Mutations at the interface of a nanobody and a MoaF-like protein

A loop tyrosine, set just after a glycine and a proline, is the most distinctive residue of this site on a MoaF-like domain-containing protein from Pseudomonadota. The rest of the site consists largely of strands rich in aromatic and other nonpolar side chains. All structures and binding outcomes here are computed predictions, not measurements.

Target sequence: MENQSPDTKPLFAGRSFRVDYEGLSAHNCYAEDGATIRYEIVSGPYAGASGEARCLWQQVGDGVYAISWQEADGATVVHLDDFVRGRSRAFFTAADLSFYRMVGALTALPE

Starting nanobody sequence: EVQLLESGGGEVQPGGSLRLSCAASGFTISDYYVSWYRQAPGKQREWVSTIQPSGTIVYAESVKGRFTISRDNAKNTLYLQMSSLRAEDTAVYYCATPKRRRGSAFGIAKVYWGQGTLVTVKP

Here is the predicted structure of the unmutated complex.
């Protein structure tokens, strides 16, 4: 059971965030029910790239969520996001099986 | 073999202009994300601008309105037109490309670098 209950929205639902990892920054925008992410890469070698995916989430602590999705090319992304402390840890397996672990700041965007 | 060769660096007065070139070989620049970076003495390498295969362009905030990235696909060459130059723009400028044609959320690909070209803005 990936989500808690249908009537419980995660803290990030309907909100947008900037993540700043070493060498990569992105804007992550979540749908009102928290089940869709739209992302845009805003710096680095892939600046301007964007995508949309269905995401699954599980609350794993006070203000801390595991958020995961699969991209159209089969790449997998898992975030461990602490919305209270403003920190994000990301685990990314690319379609070619390259594996990346990233840590950085998580900052709410106006909306 | 991917090769990138930057040129066009030099000394310039504050407020001046320079155009940097990056001749690419071993790949077609219009099929890949291609970027400019810079590294000032004693600092980490800093992203400046990227042009996508689609032609979409993104700039770092520090250079918006002053720098223009472009490419000439027939010459397989990337350009950076720099204007309103300031002392803090002094750096070795590098062109760069990731090996992968498509980006993904949060992925960092290996980046191929040129040798760099020095831009010095006089105090």
């Amino acid at each position: 059971m990936e989500n808690q209950s249908p009537d419980t929205k995660p803290l990030f639902a309907g909100r947008s965030f900037r993540v700043d990892y070493e060498g990569l920054s992105a804007h992550n925008c979540y749908a009102e029910d928290g089940a869709t992410i739209r992302y845009e890469i805003v710096s680095g070698p892939y600046a301007g790239a964007s995508g949309e995916a269905r995401c699954l989430w599980q609350q794993v602590g006070d203000g801390v969520y595991a958020i995961s999705w699969q991209e159209a090319d089969g790449a997998t992304v898992v975030h461990l996001d602490d919305f209270v402390r403003g920190r994000s840890r990301a685990f990314f397996t690319a379609a070619d099986l390259s594996f990346y672990r990233m840590v950085g700041a998580l900052t709410a965007l106006p909306e | 073999e991917v090769q990138l060769l930057e040129s066009g660096g030099g000394e310039v007065q504050p407020g001046g202009s320079l155009r940097l070139s990056c001749a690419a070989s071993g790949f077609t620049i219009s099929d890949y994300y291609v970027s400019w970076y810079r590294q000032a003495p004693g600092k980490q390498r800093e992203w400046v601008s990227t042009i996508q295969p689609s032609g979409t362009i993104v700039y770092a905030e520090s250079v918006k309105g002053r720098f223009t990235i472009s490419r000439d696909n027939a010459k397989n060459t990337l350009y950076l037109q720099m204007s309103s130059l300031r002392a803090e723009d002094t750096a070795v400028y590098y062109c760069a490309t990731p090996k992968r044609r498509r980006g993904s959320a949060f992925g960092i690909a290996k980046v191929y670098w040129g040798q760099g070209t020095l831009v010095t803005v006089k105090p």

Numbering runs sequentially along each chain, with no antibody scheme. The tyrosine is target Tyr46, and in the starting model the stretch around it meets all three of the binder's CDR loops and its framework residue Trp47. CDR3 also reaches onto the target's strands. Each variant mutates the current lead, meaning the best binder so far, and is compared with it.

1. What does Tyr33Leu, in CDR1, do to the starting design? Prediction: The modelled interaction gets weaker, and the mutation is dropped. The binder's tyrosine rests against target Pro45, Tyr46 and Ala49, whereas the leucine variant cannot be placed reliably. Leucine is still hydrophobic, but it probably lacks the reach and flat face needed to cover this stretch.

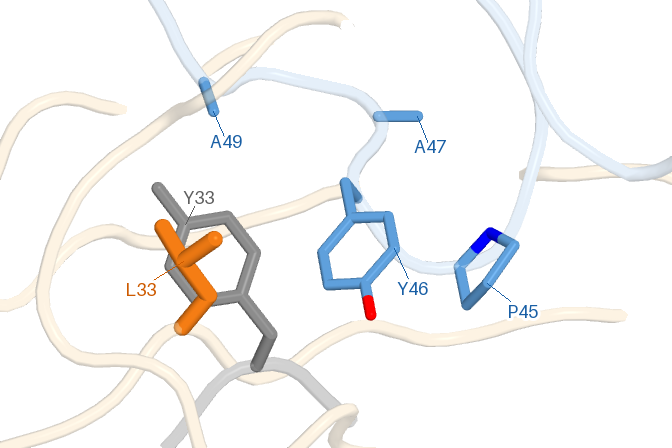
Binder mutation Tyr33Leu, with the old side chain in gray, the new one in orange, and target Pro45, Tyr46, Ala47 and Ala49 in blue. Throughout, dashed lines are the polar contacts of just the one model drawn; some don't hold up in repeat predictions, and the text doesn't count them.

2. How does Val58Tyr, in CDR2, compare with the current lead? Prediction: It comes out behind, so valine stays. Binder Val58 makes a small nonpolar contact with target Ala47. No dependable arrangement emerges with tyrosine, which suggests that a compact side chain fits beside the loop more easily than a long aromatic one.

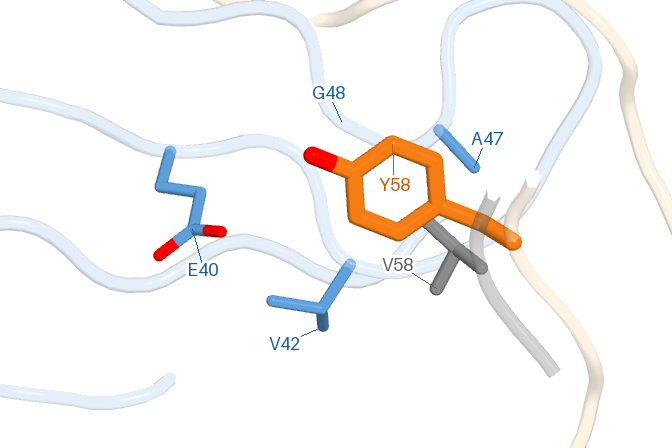
Binder mutation Val58Tyr beside target Glu40, Val42, Ala47 and Gly48.

3. What follows when Ala105Ser adds a hydroxyl to CDR3? Prediction: The variant is predicted to bind more tightly and becomes the current lead. Alanine touches target Tyr39 and hydrogen-bonds through its backbone to target Glu71. Serine keeps these interactions, reaches target Trp69 and adds a side-chain hydrogen bond to Glu71. Nearby, binder Ile108 gains contact with target Leu24. The likely benefit is that the hydroxyl gives the carboxylate a partner while taking up little extra room.

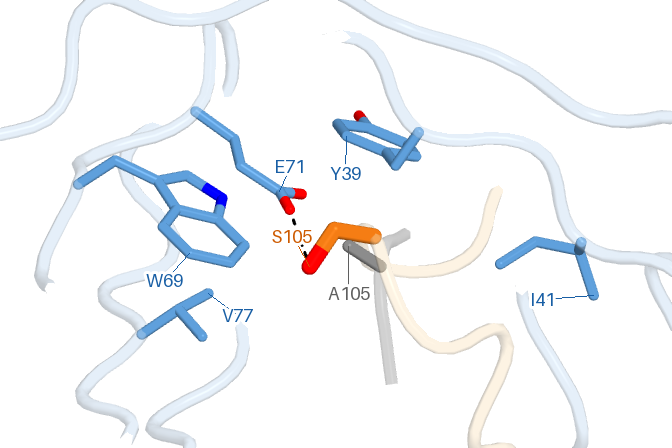
Binder mutation Ala105Ser among target Tyr39, Ile41, Trp69, Glu71 and Val77.

4. What is the effect of trading charge for an aromatic ring with Arg102Trp, in CDR3? Prediction: The mutation is predicted to destabilize the complex severely and is not kept. Arginine lies against target Asp73 and forms a salt bridge with it, while its backbone hydrogen-bonds to target Tyr46. The tryptophan variant has no trustworthy placement. Losing the charge may contribute, as may putting a rigid ring where a flexible polar chain was.

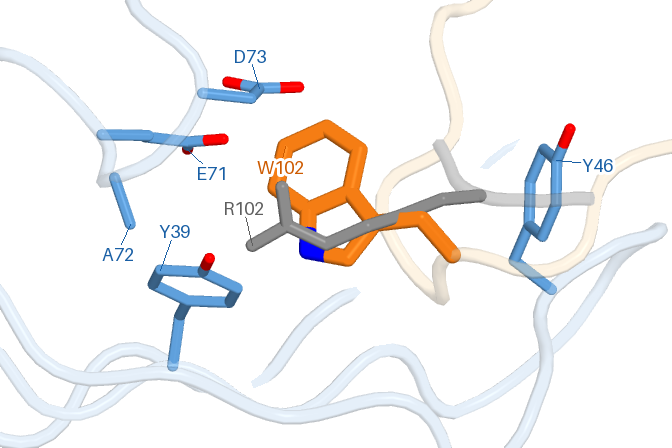
Binder mutation Arg102Trp, laid onto the earlier design's pose, with target Tyr39, Tyr46, Glu71, Ala72 and Asp73.

5. How does the binder respond to Pro98Ala, near the start of CDR3? Prediction: The modelled interaction becomes much weaker, and proline stays. Its ring sits against target Pro45 and Tyr46, but with alanine the binding geometry is uncertain. Proline offers a nonpolar surface and also restricts the backbone, so the mutation plausibly costs both contact and loop shape.

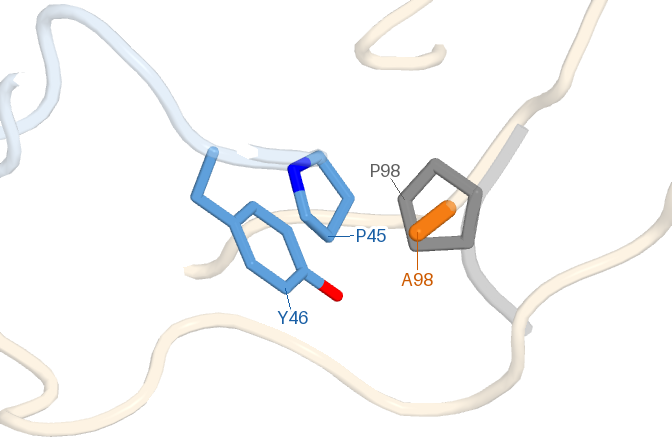
Binder mutation Pro98Ala, superimposed on the earlier design's pose, beside target Pro45 and Tyr46.

6. What does shortening a CDR3 side chain with Ile108Val do? Prediction: The variant comes out about level with the current lead, which keeps isoleucine. Either residue contacts target Leu24, Tyr100 and Met102. This hydrophobic patch seems equally well served by either branched side chain, with little depending on the extra carbon.

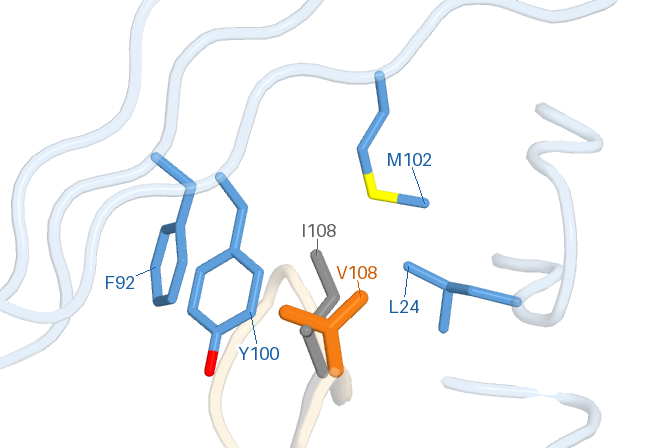
Binder mutation Ile108Val among target Leu24, Phe92, Tyr100 and Met102.

7. What happens when Pro98Trp puts a large side chain at the base of CDR3? Prediction: This variant falls far behind and is set aside. In place of proline's fit against target Pro45 and Tyr46, there is no credible bound arrangement. Tryptophan has ample nonpolar surface, so hydrophobicity alone apparently cannot stand in for proline.

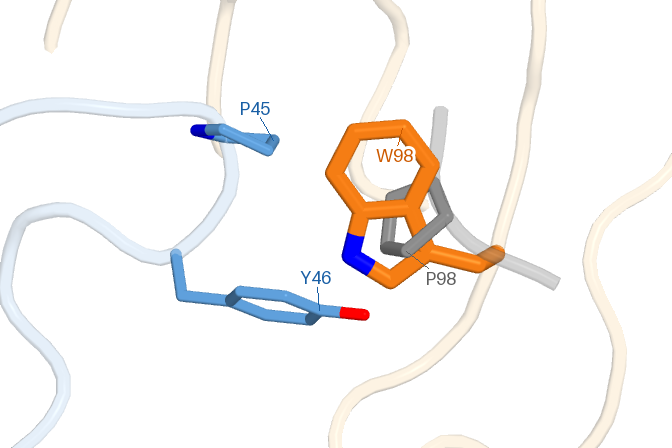
Binder mutation Pro98Trp next to target Pro45 and Tyr46.

8. How does Gly103Asp, which brings a negative charge into CDR3, fare? Prediction: The variant is expected to bind far more weakly, leaving the current lead unchanged. Glycine only grazes target Tyr46 and Asp73, and the contacts of aspartate cannot be assigned with confidence. A carboxylate here might be repelled by Asp73, and would probably be costly to shield from water beside the tyrosine ring.

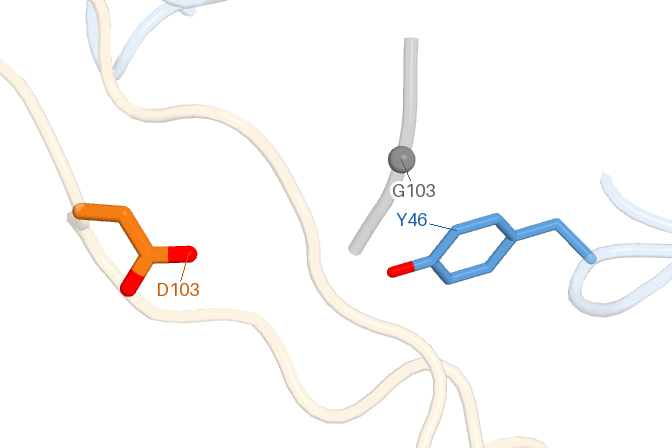
Binder mutation Gly103Asp, laid onto the earlier design's pose, near target Tyr46.

9. What comes of Ser35Leu, in CDR1? Prediction: The mutation is predicted to destabilize the complex, so serine is retained. Serine lies at the very edge of contact with target Gly44 and Pro45, and the leucine variant finds no convincing position. A light contact need not imply an empty pocket, and leucine may crowd the target loop or neighboring binder residues.

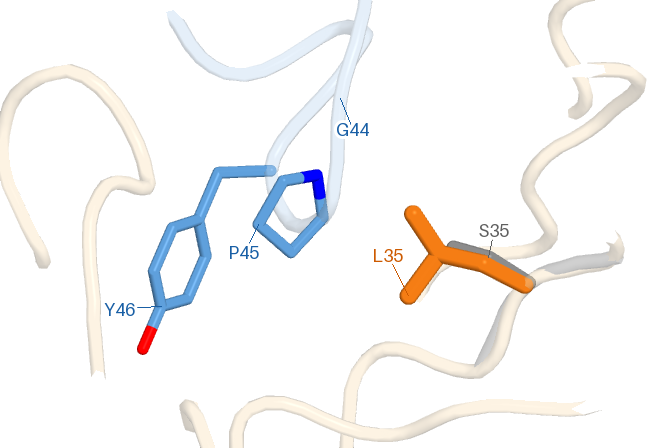
Binder mutation Ser35Leu, overlaid on the earlier design's pose, with target Gly44, Pro45 and Tyr46.

10. What if Pro98Gly removes this CDR3 side chain altogether? Prediction: Computed binding is much weaker, and the mutation is discarded. The ring that meets target Pro45 and Tyr46 is gone, and the complex is no longer well defined. Glycine is the most flexible residue, so the result is consistent with proline helping to hold CDR3 in shape.

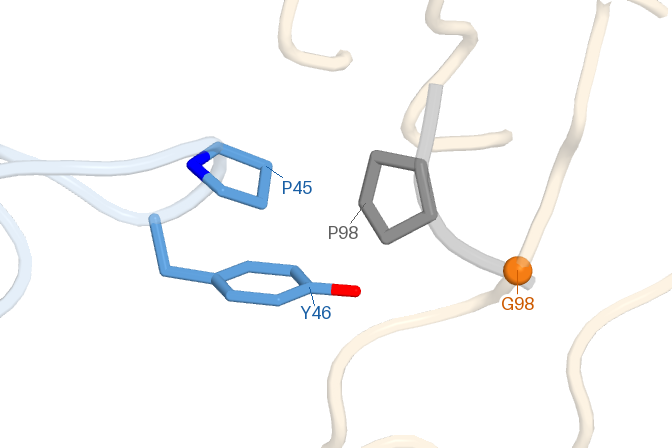
Binder mutation Pro98Gly alongside target Pro45 and Tyr46.

11. Where does Arg102Tyr, with its polar aromatic side chain, leave the design? Prediction: It ends up far behind the current lead, and arginine remains. Tyrosine cannot reproduce the salt bridge to target Asp73, and the model is too uncertain to show whether the backbone bond to target Tyr46 survives. A hydroxyl on a ring appears to be a poor substitute for arginine's long, charged chain.

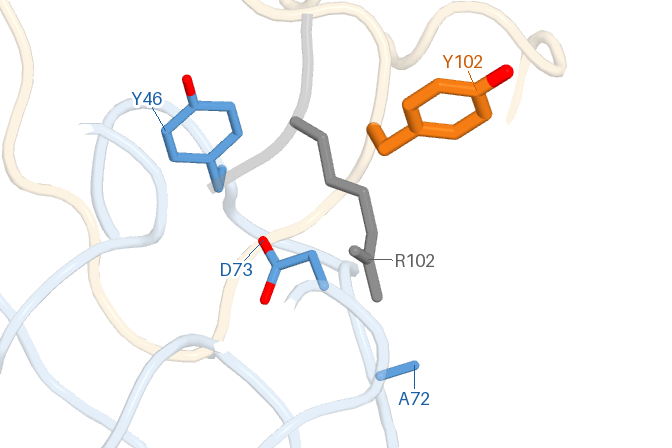
Binder mutation Arg102Tyr, laid onto the earlier design's pose, near target Tyr46, Ala72 and Asp73.

12. How does exchanging a ring for a branched chain with Phe106Ile, in CDR3, affect the complex? Prediction: The modelled interaction gets stronger, and Ala105Ser/Phe106Ile is now the current lead. Phenylalanine contacts target Tyr21, Leu24, Val77, His79 and Phe92. Isoleucine has a narrower footprint, on target Val77, Phe92 and Met102, while binder Ser105 gains a hydrogen bond to target Trp69. The smaller residue may let this part of CDR3 settle better against the strands, with fit counting for more than breadth of contact.

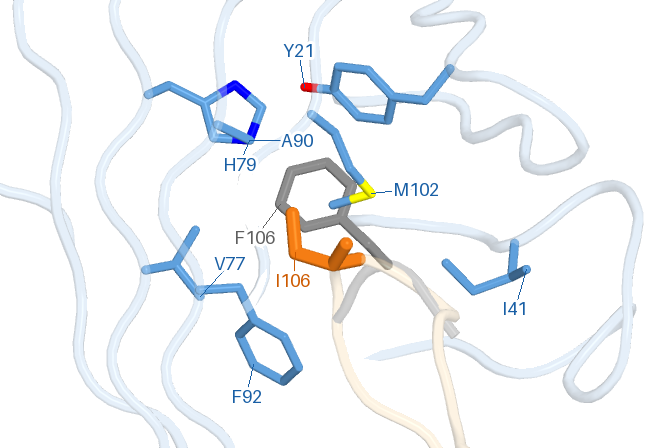
Binder mutation Phe106Ile among target Tyr21, Ile41, Val77, His79, Ala90, Phe92 and Met102.

13. What does the aliphatic replacement Arg102Leu do in this CDR3? Prediction: The variant is predicted to bind much more weakly and is not carried forward. In the current lead, arginine's only clear contact is its backbone hydrogen bond to target Tyr46, and leucine yields no reliable complex. Since the salt bridge is already absent, the contacts do not explain the loss. Arginine may also support the loop's shape or its general attraction to an acidic surface.

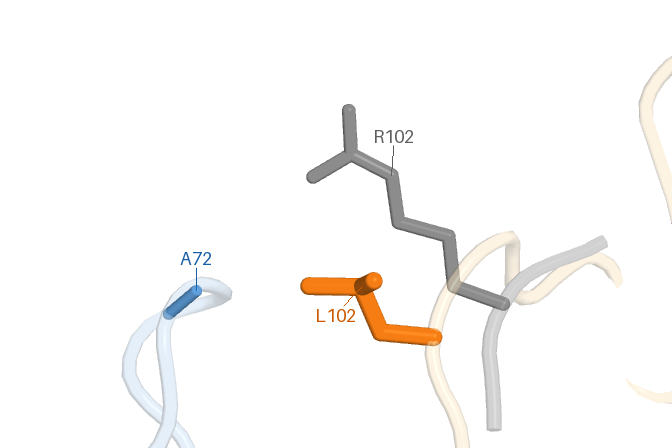
Binder mutation Arg102Leu near target Ala72.

14. What results from adding a hydrophobic side chain to CDR3 with Gly107Leu? Prediction: The modelled complex is greatly destabilized, so glycine stays. Glycine brushes target Leu24, Ile41, Pro45 and Tyr46. Leucine presses against target Tyr46, Phe92 and Tyr100, and binder Ile106 picks up target Tyr21 and Ala90. However, binder Ile108 loses target Phe92 and Tyr100, and binder Ser105 loses its hydrogen bond to target Trp69. Leucine seems to make its contacts by displacing its neighbors.

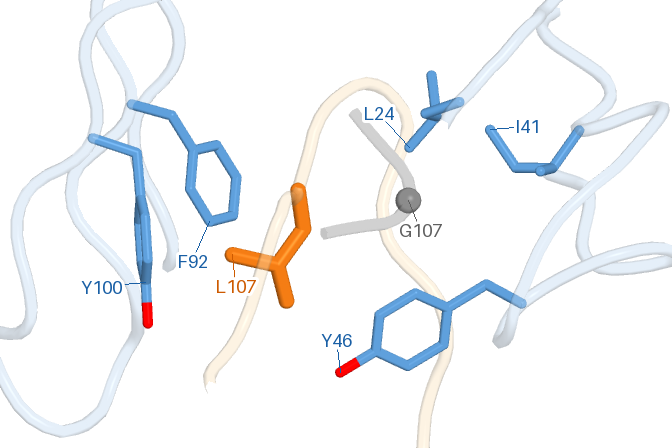
Binder mutation Gly107Leu among target Leu24, Ile41, Tyr46, Phe92 and Tyr100.

15. How does a phenyl ring at the base of CDR3, from Pro98Phe, compare? Prediction: The variant trails by a wide margin, and proline is kept. Proline again lies against target Pro45 and Tyr46, while the phenylalanine variant cannot be positioned with any certainty. With small and large replacements alike far behind, proline's particular shape and backbone restraint are the likeliest explanation.

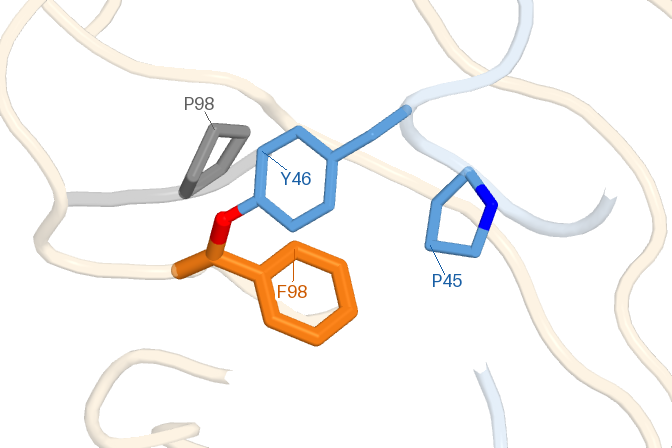
Binder mutation Pro98Phe beside target Pro45 and Tyr46.

16. What difference does Val58Leu, one carbon larger, make in CDR2? Prediction: The modelled interaction weakens sharply, and the current lead stands. Valine's contact with target Ala47 gives way to an unresolved binding mode. Leucine and tyrosine are both longer than valine and both lack its branch next to the backbone, so either feature could matter here.

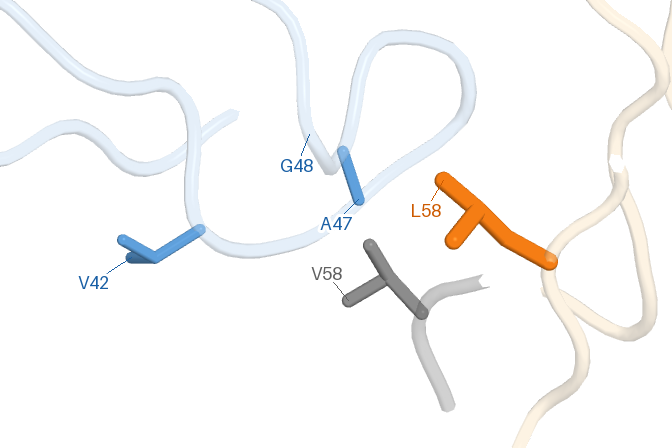
Binder mutation Val58Leu with target Val42, Ala47 and Gly48.

17. What happens when Gly103Pro restricts the CDR3 backbone? Prediction: The mutation is predicted to stabilize the complex and joins the current lead. Where glycine only skims target Tyr46, proline nestles against both Tyr46 and Ala49. Binder Ser105, Ile106 and Ala109 gain contact with target Glu71, His79 and Pro45, respectively, although binder Pro98 loses Pro45 and Ile106 loses target Val77. Proline probably helps by steadying the loop and offering the tyrosine a nonpolar surface, which aspartate does not.

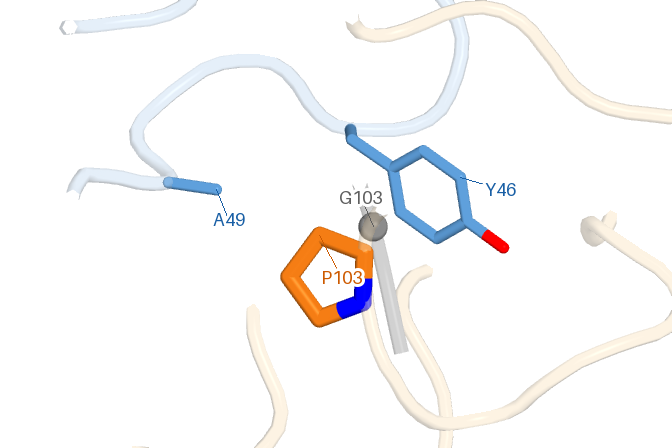
Binder mutation Gly103Pro next to target Tyr46 and Ala49.

18. How does the design fare with Tyr33Val, in CDR1? Prediction: Far weaker binding is expected, and tyrosine is retained. Tyrosine spans target Tyr46 and Ala49, whereas valine reaches only Tyr46. Binder Gln52 shifts its hydrogen bonding from the backbone of target Gly48 to that of Tyr46 and Ala47. Binder Arg100 loses its salt bridge to target Asp73, and binder Ser105 loses its close fit against target Glu71. Together with the leucine result, this suggests that the aromatic ring helps seat the wider interface.

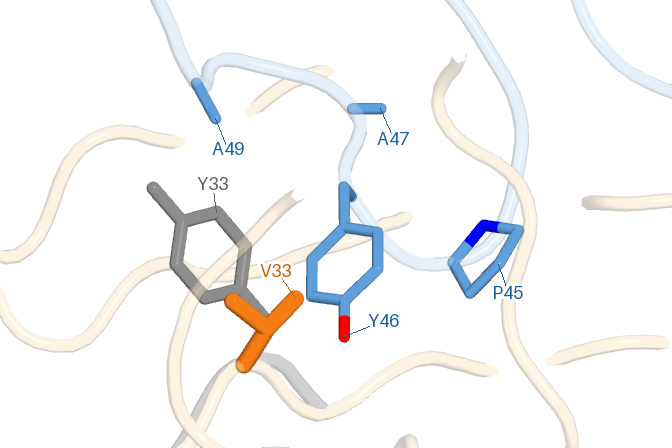
Binder mutation Tyr33Val near target Pro45, Tyr46, Ala47 and Ala49.

The best design of the series is Gly103Pro/Ala105Ser/Phe106Ile. It comes out far ahead of the start in the prediction, although its interface is modelled with only moderate confidence.

Final nanobody sequence: EVQLLESGGGEVQPGGSLRLSCAASGFTISDYYVSWYRQAPGKQREWVSTIQPSGTIVYAESVKGRFTISRDNAKNTLYLQMSSLRAEDTAVYYCATPKRRRPSSIGIAKVYWGQGTLVTVKP

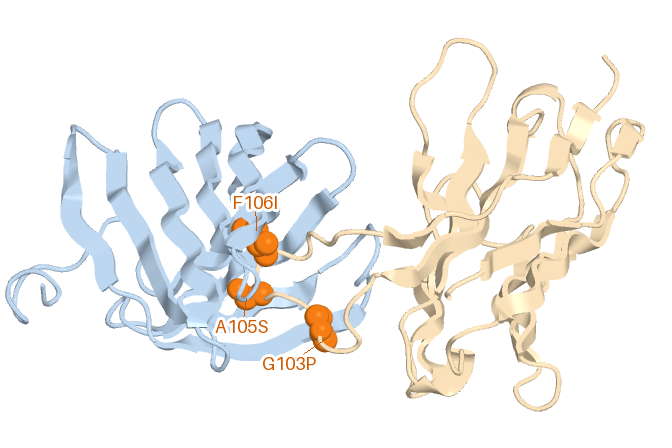
The whole final complex, with the target in pale blue, the binder in pale orange, and the side chains changed by Gly103Pro/Ala105Ser/Phe106Ile as orange spheres.

The predictions favor a binder that surrounds target Tyr46 with rings: tyrosine at binder position 33 and prolines at 98 and 103. The backbones of binder Arg100 and Arg102 hydrogen-bond to the same tyrosine, and arginine is preferred at 102 over every replacement tried. Beside target Ala47, compact valine suits binder position 58. Binder Trp47, Thr50 and Gln52 hydrogen-bond to the target backbone at Gly44 or Gly48, though no variant tests their contribution.

On the target's strands, the models favor a small hydroxyl at binder position 105 to partner target Trp69 and Glu71. They also favor branched hydrophobic residues facing the patch around target Phe92 and Met102: isoleucine over phenylalanine at binder position 106, and either isoleucine or valine at 108, with glycine between them.

In the binder, the predictions argue against leucine's bulk at 35 or 107, longer side chains at 58, a negative charge at 103, aliphatic residues in place of Tyr33, and replacing Pro98 or Arg102. They reward modest changes that add a hydrogen bond or a snug nonpolar fit while keeping neighboring residues engaged with the target.